# A nanobody against mRNA interferase, substitution by substitution

Target, a bacterial mRNA interferase: MDIERGDIVLVDLEPVKGSETGKIRPCVIIQNDIGNKFSSTTIVAIVTSQKEISKEYPTDVWVEKNKGGLNLDSIIQGDQIRTISKERIVKKLGHFEDEVMNKANKALKISLGL

Starting nanobody, numbered sequentially along the chain: QVQLVESGGGSVQAGGSLRLSCAASGSIGEIIKMGWYRQAPGKQRELVAAILSTGSTKYADFVKGRFTISRDNAKNTVYLQMNSLKPEDTAVYYCKAVLLLPRPFGEVDEYWGQGTQVTVSS

Predicted complex (target, then binder):
């Protein structure tokens, strides 16, 4: 599956062993496209389709429906980042354009202390 | 809406083989993952093997190459070939299917079979 930064993908996060914390979740690709082309791994941030918290954090990116081809309001959780094997990617769901990804860049700088 | 029908369980002697099958039926949407889990008495349910709709597979460490998961997409059926069975493999084996919902975005439903008994005698 060809992937690029800004792609929204469905990822199987279920661990092979251990706790039952991981599930199949929407994620956005945040790794650079050189890495996306040549590595067996990529880096993702979790995307949720519902507001499940009562408080907005500076690491959250609120995305209005239809901004990535998604039909629901979404949150990119910039503090929920993960390196994954590309084998865990099940399906491409959509793509966030530069407007959204620029906001994600700011959120990621906050998460990483940059 | 979706039913999982397991078959192929039973009793075998150590060193024997069994082939489990699990067929999904009903109002089948897009099945993105199927897998096998097992639960021995007094133990927690644990993953045995899983296969994604992409063909990617994963196995628990205790499998050690003895089991093979495969999928027939046309029949919505997953198989578990179990070779070199040991008494420690005695458990109820459950099929799981994960379906992608058409709505809302990115959500899935999980379905479980009723389980099939595998008994390995020494």
């Amino acid at each position: 599956m060809d992937i690029e930064r800004g792609d929204i993908v469905l990822v199987d996060l279920e661990p092979v062993k251990g706790s039952e914390t991981g599930k199949i979740r929407p994620c956005v690709i945040i790794q650079n496209d050189i890495g996306n082309k040549f590595s067996s791994t990529t880096i993702v941030a979790i995307v949720t389709s519902q507001k499940e918290i009562s408080k907005e954090y500076p690491t959250d990116v609120w995305v209005e429906k239809n901004k990535g081809g998604l039909n629901l309001d979404s949150i990119i959780q910039g503090d929920q980042i993960r390196t994954i094997s590309k084998e865990r990617i099940v399906k491409k769901l959509g793509h966030f354009e530069d407007e959204v990804m620029n906001k994600a860049n700011k959120a990621l700088k906050i998460s990483l202390g940059l | 809406q979706v039913q999982l029908v397991e078959s192929g369980g039973g009793s075998v002697q150590a060193g024997g083989s069994l082939r489990l099958s699990c067929a999904a039926s009903g109002s089948i949407g897009e099945i993105i993952k199927m897998g096998w889990y097992r639960q021995a008495p007094g133990k927690q349910r644990e993953l045995v093997a899983a296969i994604l709709s992409t063909g990617s597979t994963k196995y628990a460490d205790f499998v050690k190459g003895r089991f093979t998961i495969s999928r027939d997409n046309a029949k919505n059926t997953v198989y578990l070939q179990m070779n070199s069975l040991k008494p420690e493999d005695t458990a109820v084996y459950y099929c799981k299917a994960v379906l992608l919902l058409p709505r809302p975005f990115g959500e899935v439903d999980e379905y479980w079979g009723q389980g099939t008994q595998v008994t390995v005698s020494s």

Every structure and every change in binding described here is computed, not measured.

## CDR2 and the face of the nanobody's sheet

We begin with Leu52→Val in the binder's CDR2, where leucine lies against the target's Asp12 and Val90. Predicted association is strongly disfavored relative to the starting design, which remains our template, the best design so far. The variant cannot be placed on the target with confidence. Valine is a carbon shorter and probably cannot reach the surface that leucine covers.

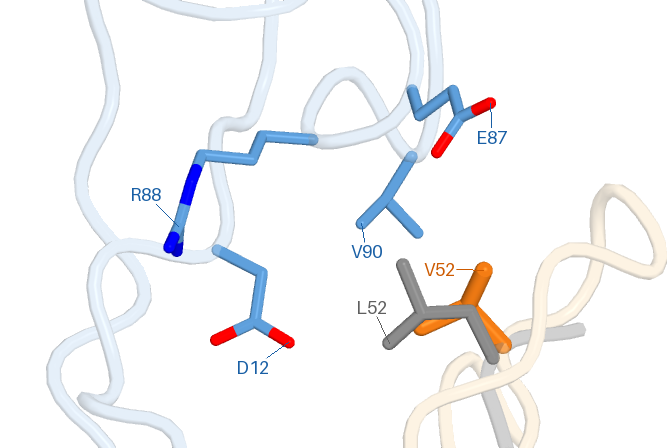
Leu52→Val, with the old side chain gray, the new one orange, and target residues Asp12, Glu87, Arg88 and Val90 blue. Throughout, dashed lines are the polar contacts of just the one model drawn; the discussion ignores those that don't recur across predictions.

Lys33→Arg changes a CDR1 lysine that forms salt bridges with the target's Asp12 and Glu14 while resting against Asp12 and Ile24. Introducing arginine sharply decreases predicted affinity, and no reliable pose emerges. Since the charge is conserved, the site seems to care about shape too, and a broad guanidinium group may not fit where lysine's amine does.

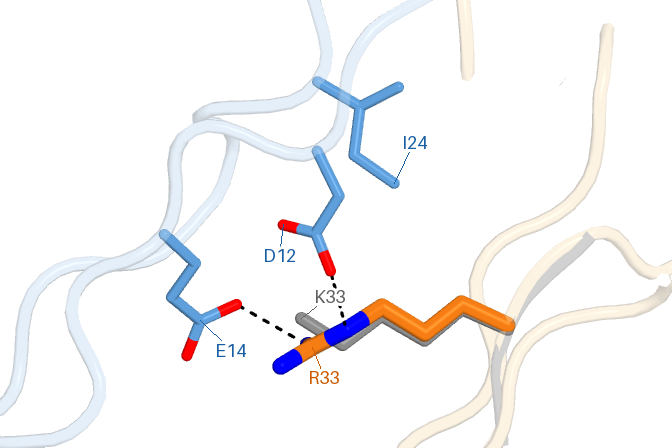
Lys33→Arg beside target residues Asp12, Glu14 and Ile24.

Val98→Leu lengthens a residue at the base of CDR3 that touches the target's Ile24. Modelled binding moves downward, and the placement of the binder becomes uncertain. Leucine branches farther from the backbone than valine, which may suit this strand position less well.

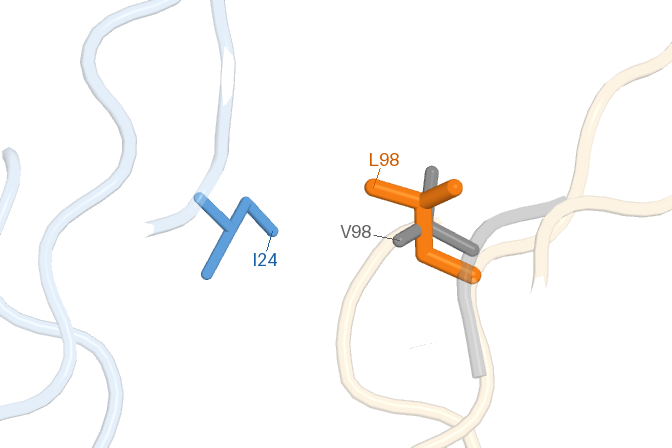
Val98→Leu beside the target's Ile24.

Tyr59→Phe removes a hydroxyl from a CDR2 residue that only grazes the target's Val16. With phenylalanine in the sequence, expected affinity is about the same, and the template keeps tyrosine. The new ring makes no consistent contact, and the binder's Lys58 comes away from Val16. Neither that contact nor the hydroxyl appears to matter much.

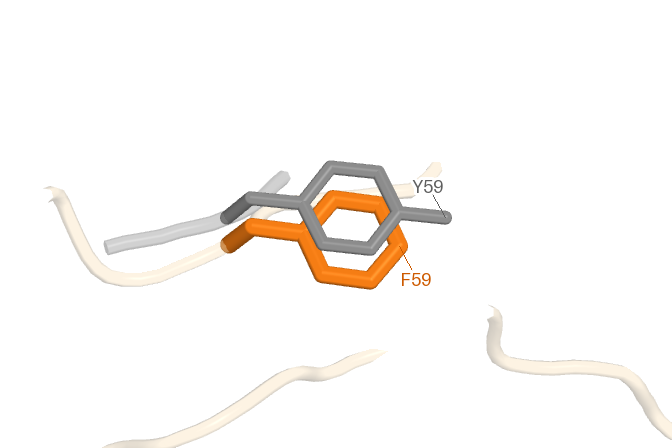
Tyr59→Phe, with no target residue near enough to be drawn.

## The tip and base of CDR3

Consider Phe105→Met, in CDR3, where the ring lies against the target's Pro26, Val47, Ser49, Leu70 and Leu72. It makes no real difference to predicted binding and is not kept. Methionine touches the target's Leu70 and Leu93 instead, which suggests that the ring contributes less than its broad footprint implies.

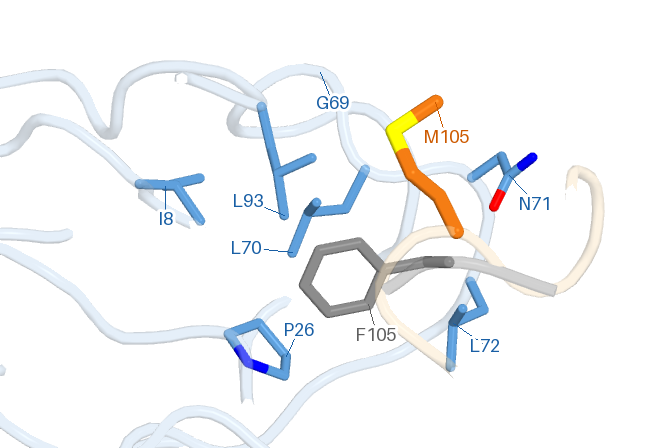
Phe105→Met among target residues including Pro26, Leu70, Leu72 and Leu93.

Phe105→Ser replaces the same ring, on the same largely hydrophobic patch, with a small polar group. For this binder, predicted association is favored over the template, and it becomes the new template. Serine still touches the target's Leu70 and makes hydrogen bonds with Asn71 that involve both backbone and side-chain atoms. A small residue probably lets CDR3 approach this target loop closely enough for polar pairing.

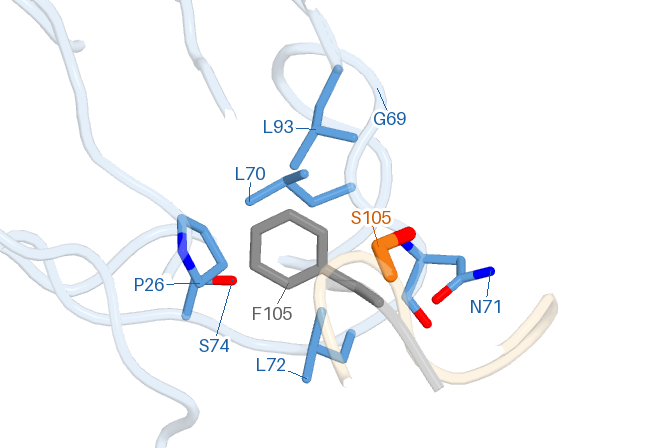
Phe105→Ser with target residues including Pro26, Leu70, Asn71 and Leu72.

Val98→Thr swaps a methyl for a hydroxyl on the valine that meets the target's Ile24. Introducing it decreases computed affinity, so valine stays. Threonine has nearly the same shape and still touches Ile24, so the likely cost is polarity: a hydroxyl gives up water and gets no hydrogen bond from an isoleucine side chain.

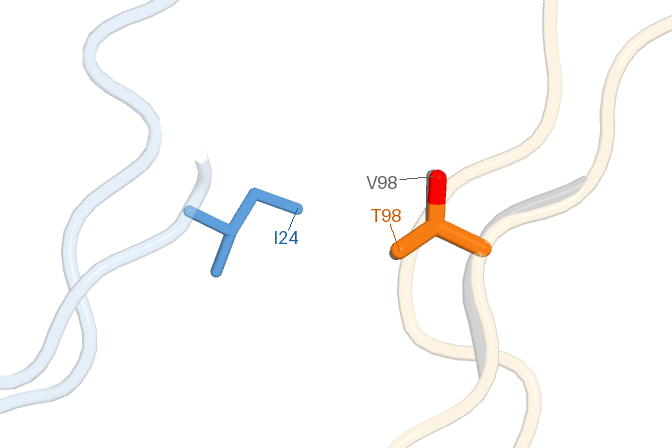
Val98→Thr beside the target's Ile24.

Ser105→Arg puts a long, charged side chain in place of the serine that engages the target's Leu70 and Asn71. Modelled binding falls below that of the template. Arginine keeps a backbone hydrogen bond to Asn71 and reaches the target's Leu93, lying against it and bonding to its backbone. However, serine's other contacts disappear, and the binder's Leu100 leaves the target's Leu10. Making room for a large residue may displace the loop.

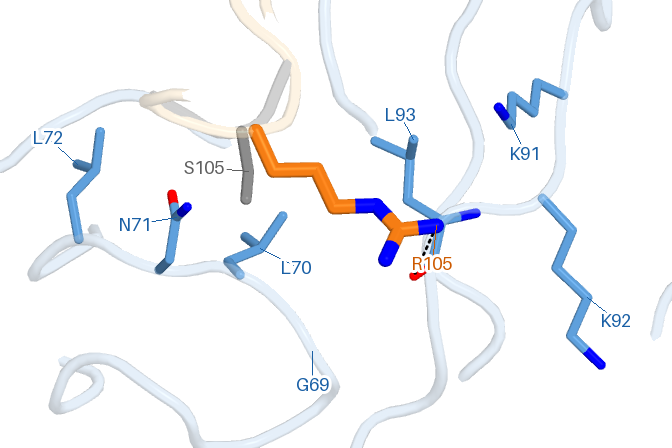
Ser105→Arg with target residues including Leu70, Asn71, Lys91 and Leu93.

Arg103→Asn shortens and neutralizes a CDR3 residue that just brushes the target's Asn71. Once it is in the sequence, expected affinity is higher, and the template now carries both Asn103 and Ser105. Asparagine itself hardly touches Asn71 either, but its neighbors rearrange. The binder's Pro104 gains a backbone-to-backbone hydrogen bond with Asn71, while Ser105 moves from the target's Leu70 to Leu72 and gives up its bond to the Asn71 backbone. The benefit therefore looks indirect, perhaps arising from the conformation of the loop.

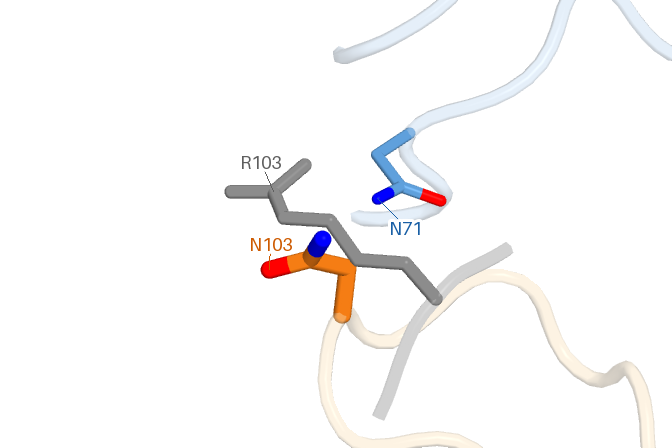
Arg103→Asn beside the target's Asn71.

## The target's Val90 and Leu72 surfaces

Thr54→Val replaces a hydroxyl with a methyl in CDR2, where threonine rests on the target's Val90. This step hurts predicted binding. Valine keeps that contact, the binder's Leu52 now reaches the target's Arg88, and the binder's Ser56 touches the target's Glu87 and bonds to its backbone. These added contacts do not explain the loss.

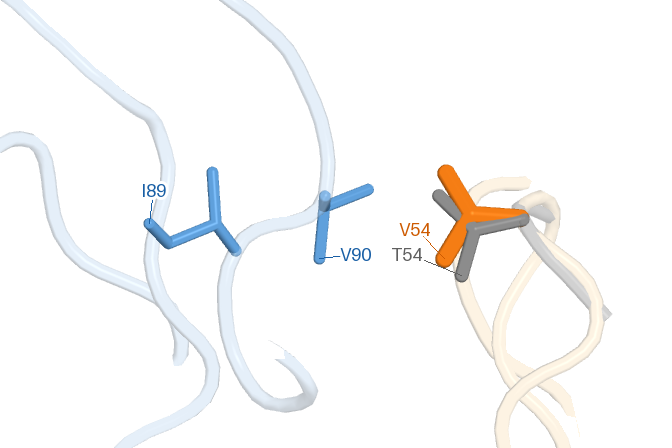
Thr54→Val beside target residues Ile89 and Val90.

Ser105→Phe restores the original ring, now alongside Asn103, in place of a serine touching the target's Leu72. Computed association is disfavored relative to the template, so serine stays. The ring spreads over the target's Pro26, Val47, Thr48, Ser49, Leu70 and Leu72, but the binder's Pro104 trades its backbone hydrogen bond with Asn71 for simple packing. Again, bulk here seems to interfere with close pairing of the two loops.

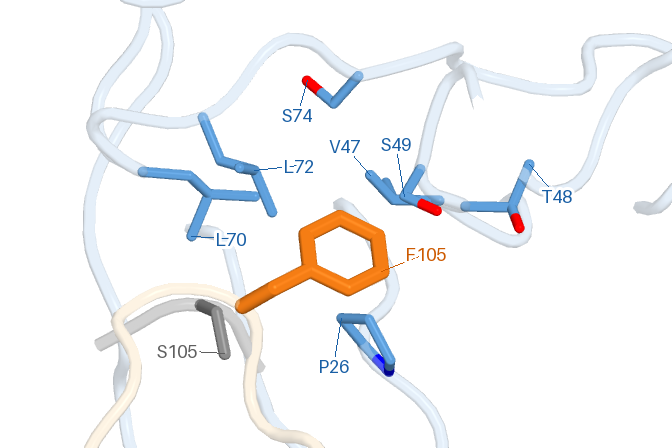
Ser105→Phe with target residues including Pro26, Val47, Thr48, Ser49, Leu70 and Leu72.

## Around the target's Asp12 and Ile24

Lys33→Ile removes the amine that bridges the target's Asp12 and Glu14 and shortens the chain lying along Ile24. Introducing it greatly decreases predicted affinity and leaves no trustworthy pose. Isoleucine cannot form salt bridges, and taken with the arginine result, this suggests that both lysine's charge and its slender shape matter.

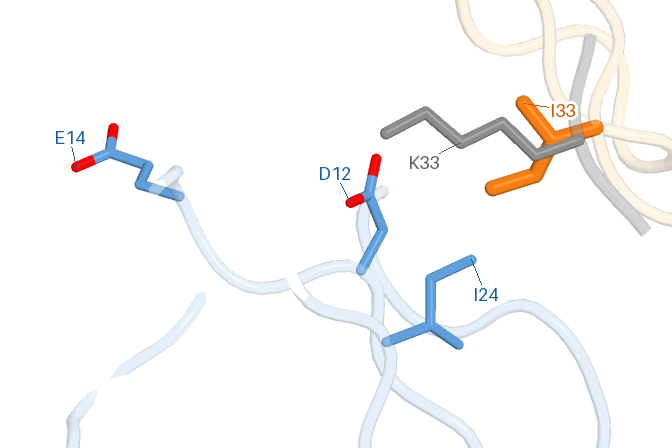
Lys33→Ile beside target residues Asp12, Glu14 and Ile24.

Ile32→Asp changes the adjacent CDR1 residue, which sits against the target's Leu10, Ile24 and Val90. Modelled binding drops steeply, with no dependable placement of the binder. A carboxylate would probably be costly to bury among these hydrocarbon side chains, and the target's nearby Asp12 may repel it.

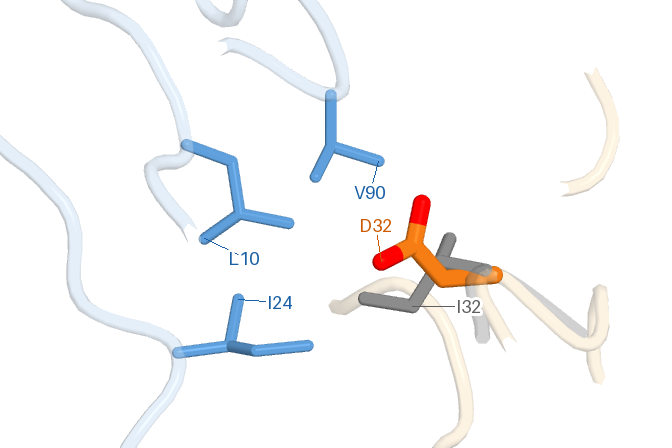
Ile32→Asp, laid onto the earlier design's pose, with target residues Leu10, Ile24 and Val90.

Lys58→Gln neutralizes a CDR2 lysine. In the starting design it formed a salt bridge with the target's Asp12, but in the current template its only notable interaction is with the like-charged target residue Arg88. With glutamine in place, expected affinity is higher, and the substitution joins the template. Gln58 makes a hydrogen bond to Asp12, so it plausibly relieves the repulsion while giving the acid a partner.

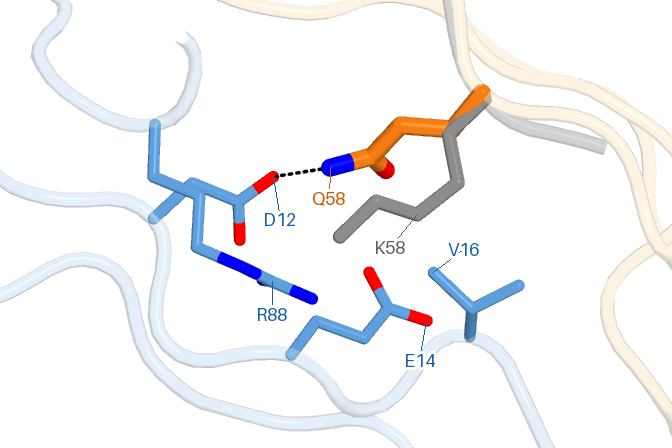
Lys58→Gln among target residues Asp12, Glu14, Val16 and Arg88.

Now take Val98→Ile, which adds a carbon to the side chain facing the target's Ile24. It leaves predicted binding essentially unchanged, and the template retains valine. Isoleucine maintains the Ile24 contact, though the binder's Tyr37 loses its packing against the target's Glu14. Set beside leucine and threonine, this suggests a position that prefers a side chain both nonpolar and branched at the beta carbon.

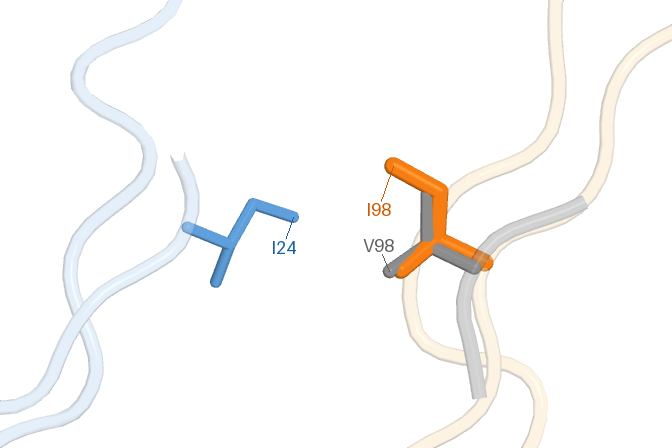
Val98→Ile beside the target's Ile24.

Ile32→Tyr puts an aromatic ring where isoleucine meets the target's Ile24 and Val90. Predicted association is strongly disfavored relative to the template. Tyrosine touches both residues and also packs against and bonds to the target's Asp12, but the whole binder shifts. Its Leu47 and Gln58 pick up the target's Pro15, and its Leu100 picks up Val90. Meanwhile, its Glu30 loses a salt bridge with the target's Lys91, and Lys33 no longer lies against Asp12 and Ile24. The ring is probably too large to fit without disturbing more valuable contacts.

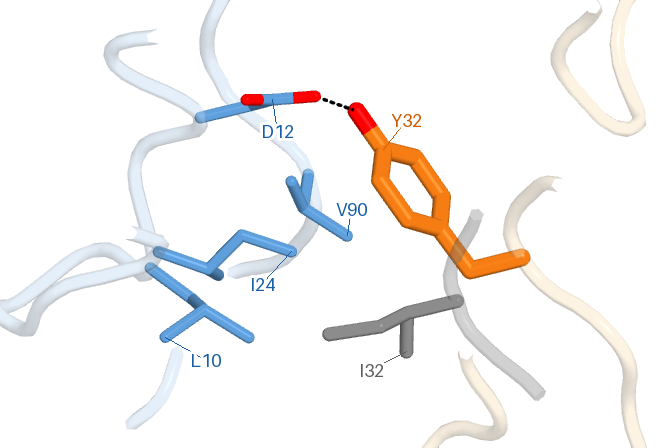
Ile32→Tyr among target residues Leu10, Asp12, Ile24 and Val90.

## The rim of the interface

Ser56→Gly removes a CDR2 side chain in only glancing contact with the target's Glu87. Introducing glycine decreases computed affinity, and the position no longer makes any consistent contact. So light a touch hardly explains the loss, though glycine may make the CDR2 turn too flexible.

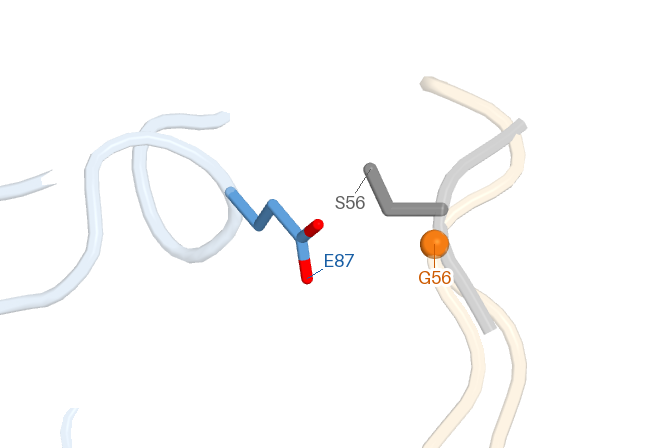
Ser56→Gly beside the target's Glu87.

Gly106→Val adds a side chain where CDR3 skims the target's Leu10, Pro26, Leu70 and Leu93. Modelled binding moves neither up nor down to speak of, and glycine stays. Valine settles against the target's Pro26 and Leu72, while the backbone bond between the binder's Pro104 and the target's Asn71 is lost. The two effects may cancel.

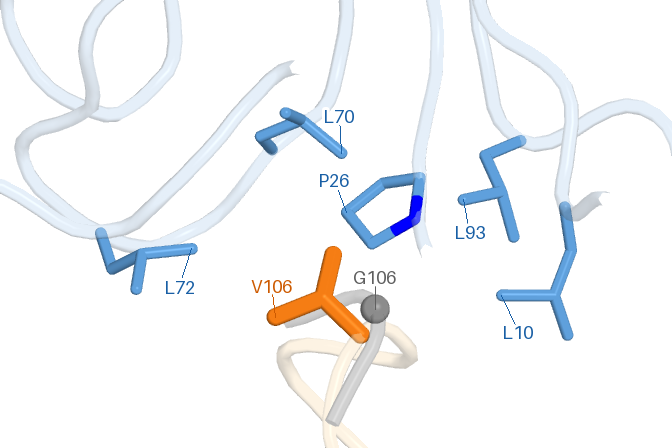
Gly106→Val among target residues Leu10, Pro26, Leu70, Leu72 and Leu93.

Glu110→Gln takes the charge off a CDR3 residue that scarcely reaches the target's Gly22. Once glutamine is in the sequence, expected affinity is much the same, and the substitution is not kept. Gln110 has no persistent partner on the target, although the binder's Ile32 gains contact with the target's Leu10. This peripheral charge appears to matter little.

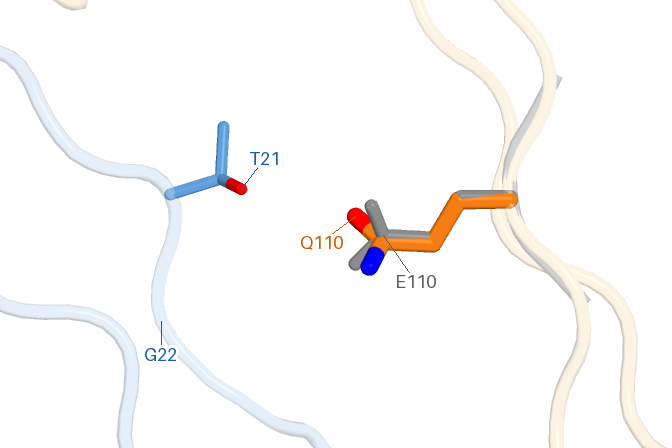
Glu110→Gln beside target residues Thr21 and Gly22.

## The whole interface

The best design carries Lys58→Gln, Arg103→Asn and Phe105→Ser. Its predicted binding is far better than that of the starting nanobody, and its interface is modelled with moderate confidence.

Its sequence: QVQLVESGGGSVQAGGSLRLSCAASGSIGEIIKMGWYRQAPGKQRELVAAILSTGSTQYADFVKGRFTISRDNAKNTVYLQMNSLKPEDTAVYYCKAVLLLPNPSGEVDEYWGQGTQVTVSS

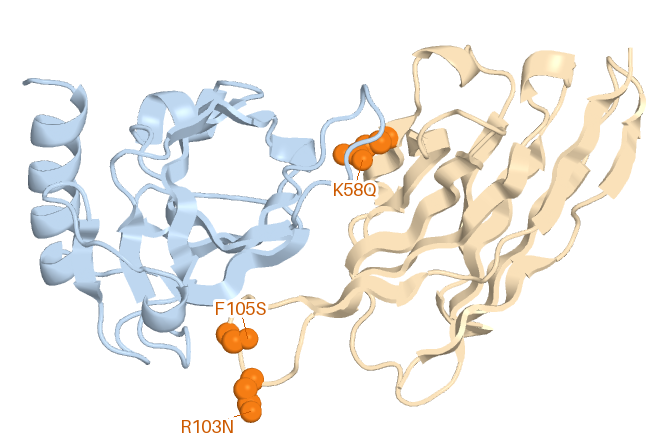
The final complex, with the target pale blue, the binder pale orange, and the side chains changed by Lys58→Gln, Arg103→Asn and Phe105→Ser shown as orange spheres.

The predictions favor a binder that covers the target's Ile24 and Val90 with closely fitted aliphatic side chains: isoleucine at 32, leucine at 52, and valine or isoleucine at 98. Beside these, threonine is preferred to valine at 54. The target's acidic Asp12 and Glu14 are best met by lysine at 33, supported by a neutral hydrogen-bonding glutamine at 58, where the target's Arg88 is close. In the model, the binder's Glu30, Tyr37, Gln44, Leu47 and Leu100 also make contacts, but their importance is untested.

In CDR3, the predictions favor asparagine at 103 and a small residue, serine, at 105, a combination that appears to let the backbone of Pro104 pair with the target's Asn71. They argue against bulk at 105, an acid or a large ring at 32, arginine or isoleucine at 33, a shorter chain at 52, glycine at 56, and leucine or a polar group at 98. On this target, a substitution that adds contacts often fails to improve predicted binding, so each is best judged together with what it does to its neighbors.